The binder, an antibody Fv, covers one face of a helix and the adjoining loops and strand on its target, an endonuclease VII domain-containing protein from Micrococcaceae. Every structure and outcome here is computed, and none comes from an experiment.

Target sequence: MDPLLAVRIRQRYGITAVEYAAMLLDQHNLCAVCEKLRPLHVDHCHITGKVRGLVCRPCNTGMGMFNDDADRLLAAAEYITYHKDMMD

Starting antibody: VH: EVQLVESGGGLVQPGGSLRLSCATSGFAISFFNMSWVRQPPGKALEWLGFISKGRYGGTTEYSASVKGRFSISRDNSQSILYLQMNTLRAEDSATYYCARPGRFSMALAYWGQGTSVTVSS VL: DIVMTQSPSSLAVSAGEKVTMSCKSSQSLFHSELGVSLLAWYQQKPGQSPKLLIYWASTRESGVPDRFTGSGSGTDFTLTINGVQAEDLAVYYCKQYLSLPTFGGGTKLELK

Residues are numbered sequentially along each chain, not by an antibody numbering scheme. At the start, the heavy chain meets target E19, M23, D26 and R52, while the light chain lies against target V18, E19, A21, A22 and L25. Each variant is built on and compared with the reference, the best design so far.

## Variant 1: heavy-chain K53→R

Heavy-chain K53, in CDR-H2, rests against target D26, forming a salt bridge and a hydrogen bond to its backbone. Arginine here is predicted to strengthen binding, and this variant becomes the reference.

R53 keeps the packing and salt bridge but loses the backbone bond. Elsewhere, heavy-chain R55 gains a hydrogen bond to the backbone of target V33, and heavy-chain F104 reaches target I15. Arginine's longer side chain may preserve the charge pair while letting the loops settle better.

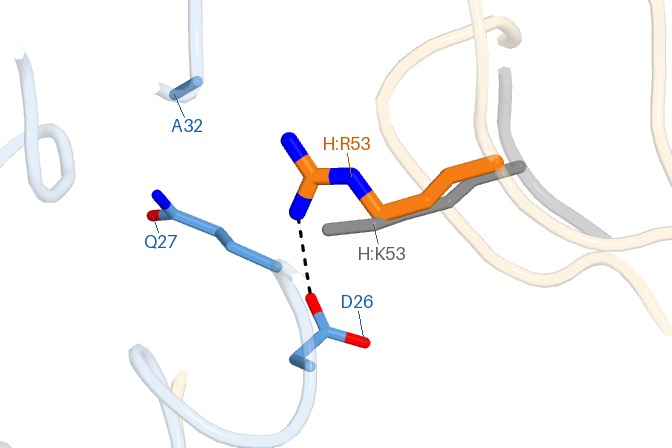
Heavy-chain K53→R beside target D26, Q27 and A32, with the old side chain gray, the new one orange and target residues blue. In every panel, a dashed line is a polar contact in that particular model; the description keeps to bonds found in a majority of the models.

## Variant 2: heavy-chain F31→E and R53→F

Heavy-chain F31, in CDR-H1, only grazes target A32, while R53 holds the salt bridge to target D26. Predicted affinity falls sharply with this pair, and the reference stands.

No reliable bound pose emerges. Phenylalanine cannot supply a salt bridge, and the glutamate adds negative charge near an acidic surface, so either could be responsible.

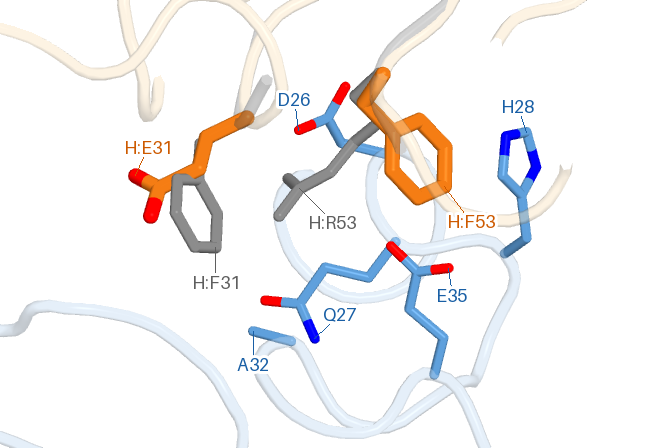
Heavy-chain F31→E and R53→F, overlaid on the reference pose near target D26, Q27, A32 and E35.

## Variant 3: heavy-chain R53→K and R103→E

Heavy-chain R53 pairs with target D26, and R103, in CDR-H3, now hydrogen-bonds to the backbone of target V51. Together these substitutions are expected to hurt badly, and neither is kept.

The model cannot place the antibody with confidence. Since the starting design docks with lysine at 53, suspicion falls on the glutamate, which cannot donate arginine's hydrogen bond and reverses the charge. It is not tested alone, however.

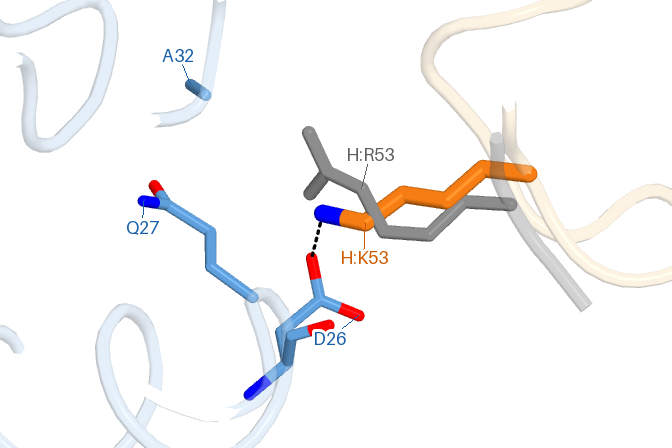
Heavy-chain R53→K beside target D26, Q27 and A32.

## Variant 4: heavy-chain F32→E and R53→K

Heavy-chain F32 has no consistent contact with the target, whereas R53 both packs and pairs with target D26. The predicted effect is strongly negative, so the reference is unchanged.

K53 retains the salt bridge without the packing, and E32 makes no stable contact. Heavy-chain N33 gains a hydrogen bond to target D26, but heavy-chain M106 leaves target L25. Beyond the cost of undoing the earlier gain, losing F32 may unsettle the loops, since an aromatic residue can support a binding site without touching the target.

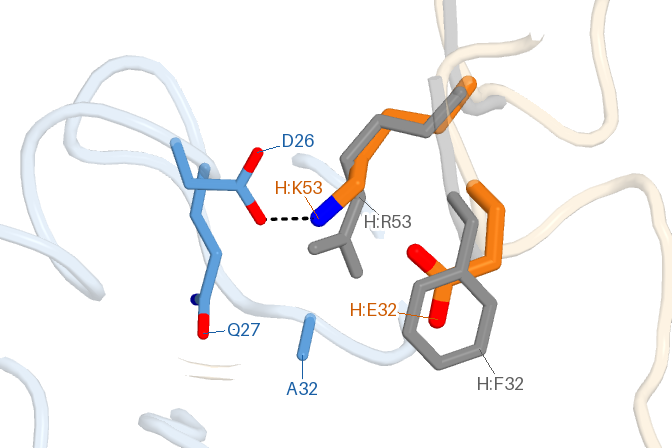
Heavy-chain F32→E and R53→K with target D26, Q27 and A32.

## Variant 5: heavy-chain R103→F and M106→L

Both positions lie in CDR-H3, where R103 bonds to the backbone of target V51 and M106 leans on target L25. The combination is predicted to be advantageous, and both substitutions enter the reference.

F103 packs against target M23 and R52, while L106 sits against target A22 and D26. A flat nonpolar ring suits methionine and the hydrocarbon stretch of arginine, and leucine is less flexible than methionine. Better packing probably outweighs the lost hydrogen bond, though the credit cannot be divided.

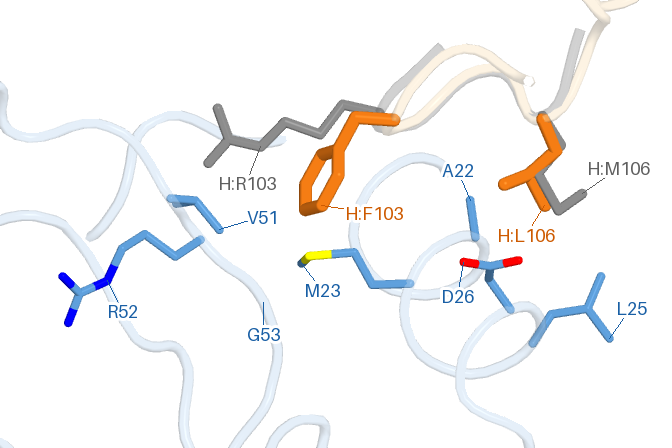
Heavy-chain R103→F and M106→L among target A22, M23, L25, D26, V51 and R52.

## Variant 6: heavy-chain Y56→R and F103→W

Heavy-chain Y56, in CDR-H2, brushes target E35, and F103 lies against target M23 and R52. These substitutions are predicted to weaken binding greatly and are dropped.

R56 forms no lasting contact, despite the nearby acid. W103 keeps target R52 but loses M23, suggesting that the larger ring fits poorly, although either change may contribute.

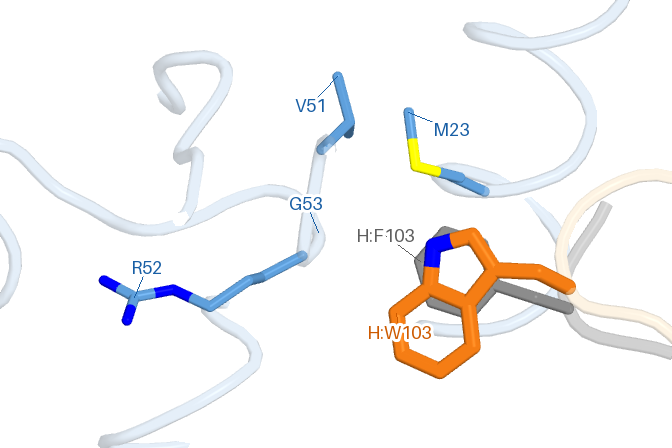
Heavy-chain F103→W beside target M23, V51, R52 and G53.

## Variant 7: heavy-chain F104→A

Heavy-chain F104, in CDR-H3, spans target I15, E19 and M23. With alanine in its place, predicted affinity falls, so phenylalanine stays.

A104 only skims target E19, A22 and M23. Heavy-chain F103 picks up target V51, but light-chain L34 loses target L25. A methyl group evidently cannot cover the surface that the ring buries.

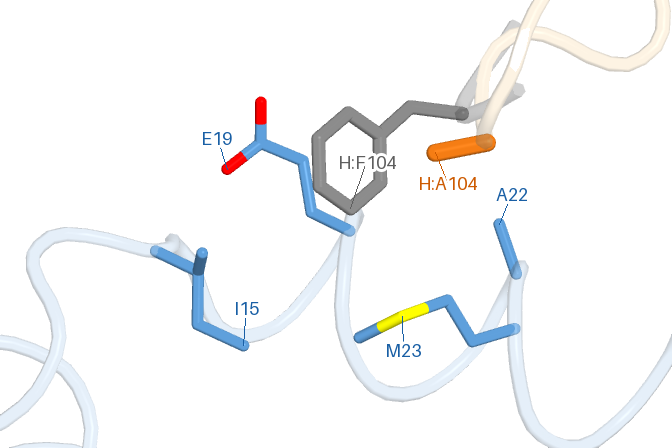
Heavy-chain F104→A facing target I15, E19, A22 and M23.

## Variant 8: light-chain L34→V

Light-chain L34, in CDR-L1, covers target A21, A22 and L25. Valine is predicted to be tolerated, with no clear gain or loss, and the reference keeps leucine.

V34 holds target A21 and L25 but gives up A22, while light-chain H31 comes to rest on target L25. This nonpolar patch seems to accept a smaller aliphatic side chain, perhaps because a neighbour compensates.

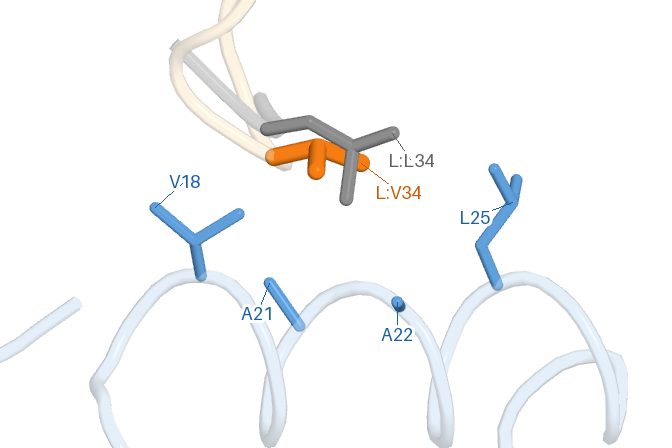
Light-chain L34→V against target V18, A21, A22 and L25.

## Variant 9: heavy-chain R55→Y and light-chain E33→K

Heavy-chain R55 hydrogen-bonds to the backbone of target V33 and, through its own backbone, to target E35. Light-chain E33 is in marginal contact with target A21. The pair is expected to help, and both substitutions are carried forward.

Y55 loses the bond to V33 but keeps the one to E35, which needs no particular side chain. Heavy-chain Y56 now packs against target E35, and light-chain H31 against target L25. K33 remains peripheral, though its charge may suit the acidic residues of the target helix. Neither substitution is isolated, so either may account for the gain.

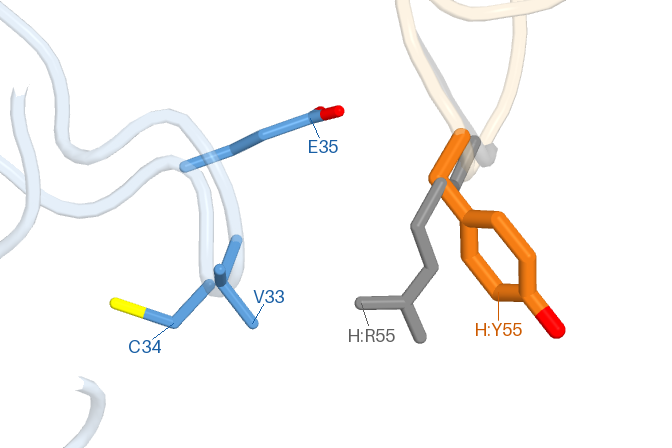
Heavy-chain R55→Y beside target V33, C34 and E35.

## Variant 10: heavy-chain F103→Y

Heavy-chain F103 contacts target M23 and R52, and tyrosine adds just a hydroxyl to its ring. The substitution is predicted to be damaging, and F103 remains.

Y103 keeps both contacts and adds hydrogen bonds to the backbone of target R52 and G53, so the contacts alone do not explain the decline. Stripping water from the hydroxyl may cost more than those bonds repay.

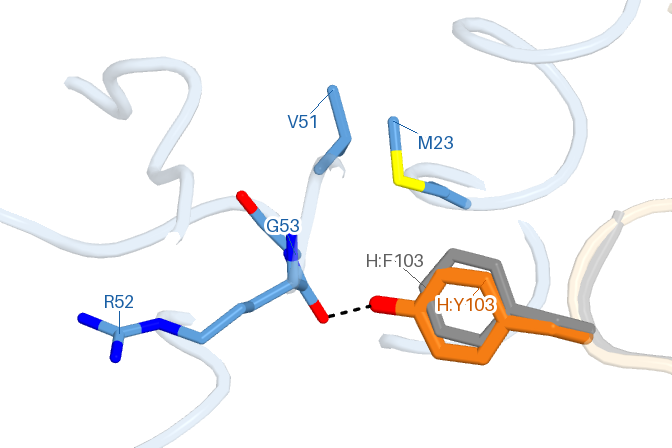
Heavy-chain F103→Y with target M23, V51, R52 and G53.

## Variant 11: heavy-chain Y56→G and L106→I

Heavy-chain Y56 rests on target E35, and L106 on target A22 and D26. A large drop in predicted affinity follows, leaving the reference in place.

G56 has no steady hold on the target, and I106 only brushes D26. Glycine removes the ring, while isoleucine branches closer to the backbone than leucine and may fit the helix less well. Both losses could matter.

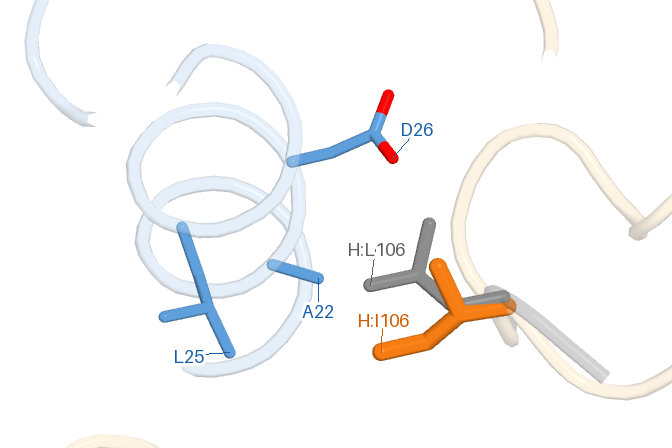
Heavy-chain L106→I beside target A22, L25 and D26.

## Variant 12: heavy-chain R53→H and light-chain L34→Y

Heavy-chain R53 now packs against target D26 and Q27 while keeping its salt bridge, and light-chain L34 covers target A21, A22 and L25. Changing both is predicted to be severely damaging, and the variant is set aside.

Its bound position is too uncertain to assign contacts. Histidine is shorter than arginine and mostly neutral, and tyrosine may be too bulky for a site that accepts leucine or valine.

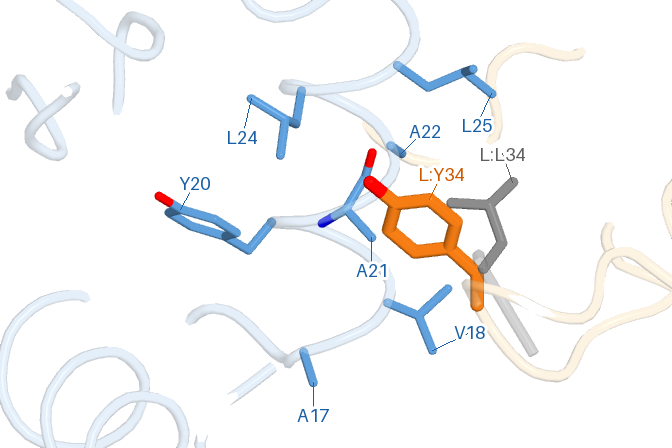
Light-chain L34→Y, overlaid on the reference pose near target V18, A21, A22 and L25.

## Variant 13: heavy-chain G54→K

Heavy-chain G54, in CDR-H2, lies just within reach of target E35. Lysine is expected to hurt considerably, so glycine is retained.

K54 still only grazes E35 and forms no salt bridge. Heavy-chain Y55 gains packing with target A32 and E35 and a hydrogen bond to the A32 backbone, but heavy-chain Y56 loses E35 and heavy-chain L106 loses target A22. This reshuffling suggests that the loop relies on glycine's small size or backbone freedom.

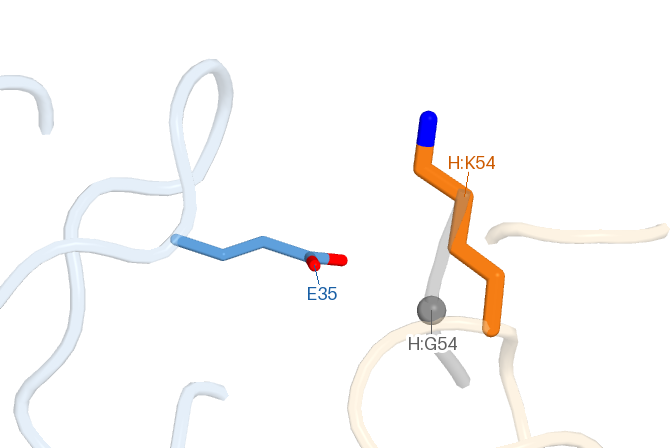
Heavy-chain G54→K next to target E35.

## Variant 14: heavy-chain Y56→L and F103→H

Heavy-chain Y56 lies against target E35, and F103 against target M23 and R52. Predicted binding is much weaker, and neither substitution survives.

L56 hardly reaches E35. H103 trades its packing for a hydrogen bond to the backbone of target R52, and light-chain W56 gains contact with target E19. As with tyrosine at 103, a new polar bond accompanies a worse result, though the change at heavy-chain 56 may share the blame.

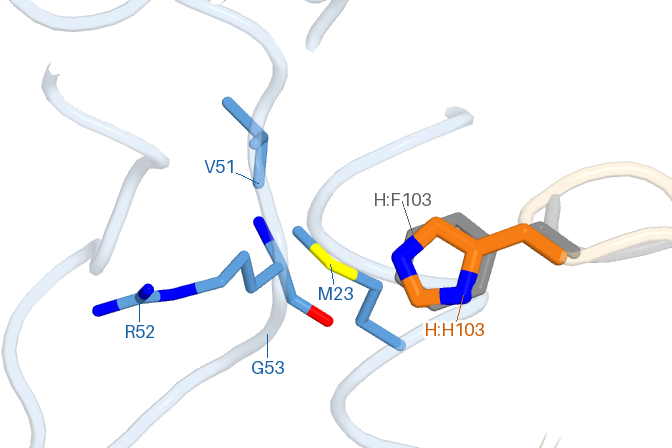
Heavy-chain F103→H near target M23, V51, R52 and G53.

## Variant 15: heavy-chain F103→P and L106→I

Heavy-chain F103 and L106 together cover target A22, M23, D26 and R52. The predicted effect is large and negative, and the reference holds.

P103 only skims M23, and I106 only skims A22. Heavy-chain Y56 loses target E35 and light-chain H31 loses target L25, although light-chain W56 gains target E19. Proline removes the aromatic ring and constrains the backbone, so the pair may distort CDR-H3 and shift the whole interface.

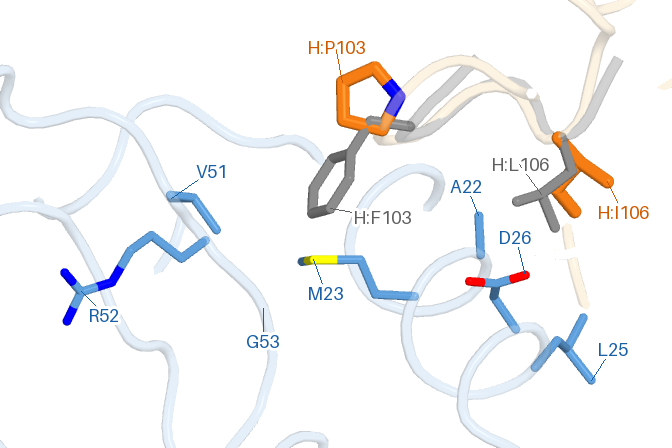
Heavy-chain F103→P and L106→I among target A22, M23, L25, D26 and R52.

## Variant 16: light-chain L34→R and V36→Y

In CDR-L1, L34 covers target A21, A22 and L25, and V36 touches target V18. The two substitutions are predicted to weaken binding drastically and are discarded.

No dependable pose is found. A charged arginine and a bulky tyrosine both seem ill suited to this close nonpolar contact, but their effects cannot be separated.

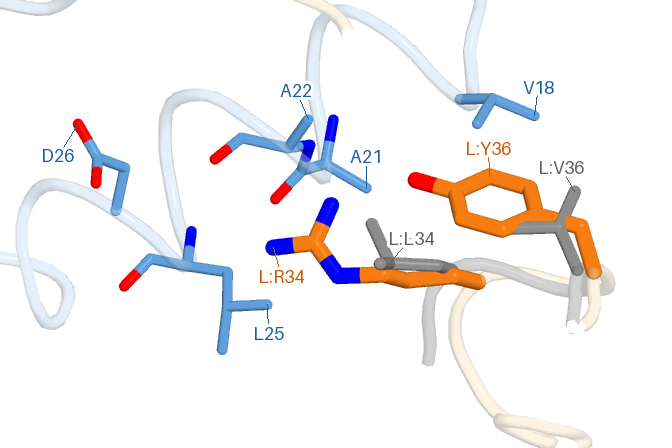
Light-chain L34→R and V36→Y, overlaid on the reference pose near target V18, A21, A22 and L25.

## The resulting design

The best design is variant 9, which carries heavy-chain K53→R, R55→Y, R103→F and M106→L with light-chain E33→K. Its interface is modelled with confidence, and it is predicted to bind far better than the starting antibody.

Final antibody: VH: EVQLVESGGGLVQPGGSLRLSCATSGFAISFFNMSWVRQPPGKALEWLGFISRGYYGGTTEYSASVKGRFSISRDNSQSILYLQMNTLRAEDSATYYCARPGFFSLALAYWGQGTSVTVSS VL: DIVMTQSPSSLAVSAGEKVTMSCKSSQSLFHSKLGVSLLAWYQQKPGQSPKLLIYWASTRESGVPDRFTGSGSGTDFTLTINGVQAEDLAVYYCKQYLSLPTFGGGTKLELK

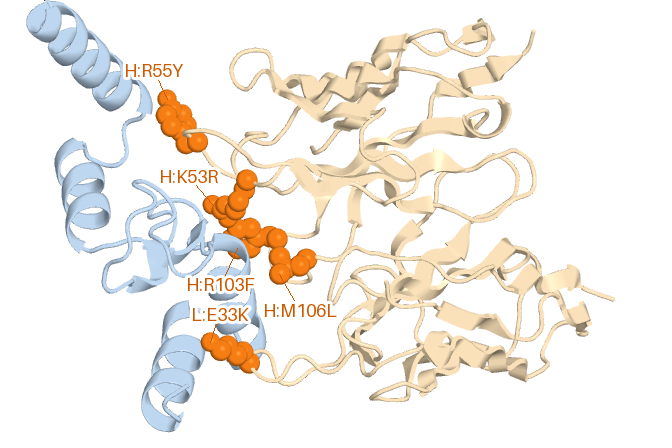
The final complex, with the target pale blue, the binder pale orange and side chains that differ from the start as orange spheres.

## What this target wants from a binder

The predictions favor nonpolar packing along the target helix, anchored by a salt bridge to target D26. That anchor is best supplied by arginine at heavy-chain 53. In CDR-H3, they favor phenylalanine at 103 against target M23 and R52, phenylalanine at 104 across target I15, E19 and M23, and leucine at 106 against target A22 and D26. CDR-H2 does best with glycine at 54 and tyrosines at 55 and 56, which meet target E35 through backbone and packing contacts respectively.

On the light chain, the predictions favor leucine or valine at 34 against target A21 and L25, with H31 also on L25, and V36 and W56 on target V18.

They argue against shrinking heavy-chain F104, adding a hydroxyl to F103 or putting lysine in place of G54. Less certainly, because the evidence comes from paired substitutions, they disfavor losing the positive charge at heavy-chain 53, other replacements for heavy-chain Y56 or F103, isoleucine at heavy-chain 106, glutamate at heavy-chain 31 or 32, and bulky or charged residues at light-chain 34 and 36. On this surface, an extra hydrogen bond is no guarantee of better predicted binding.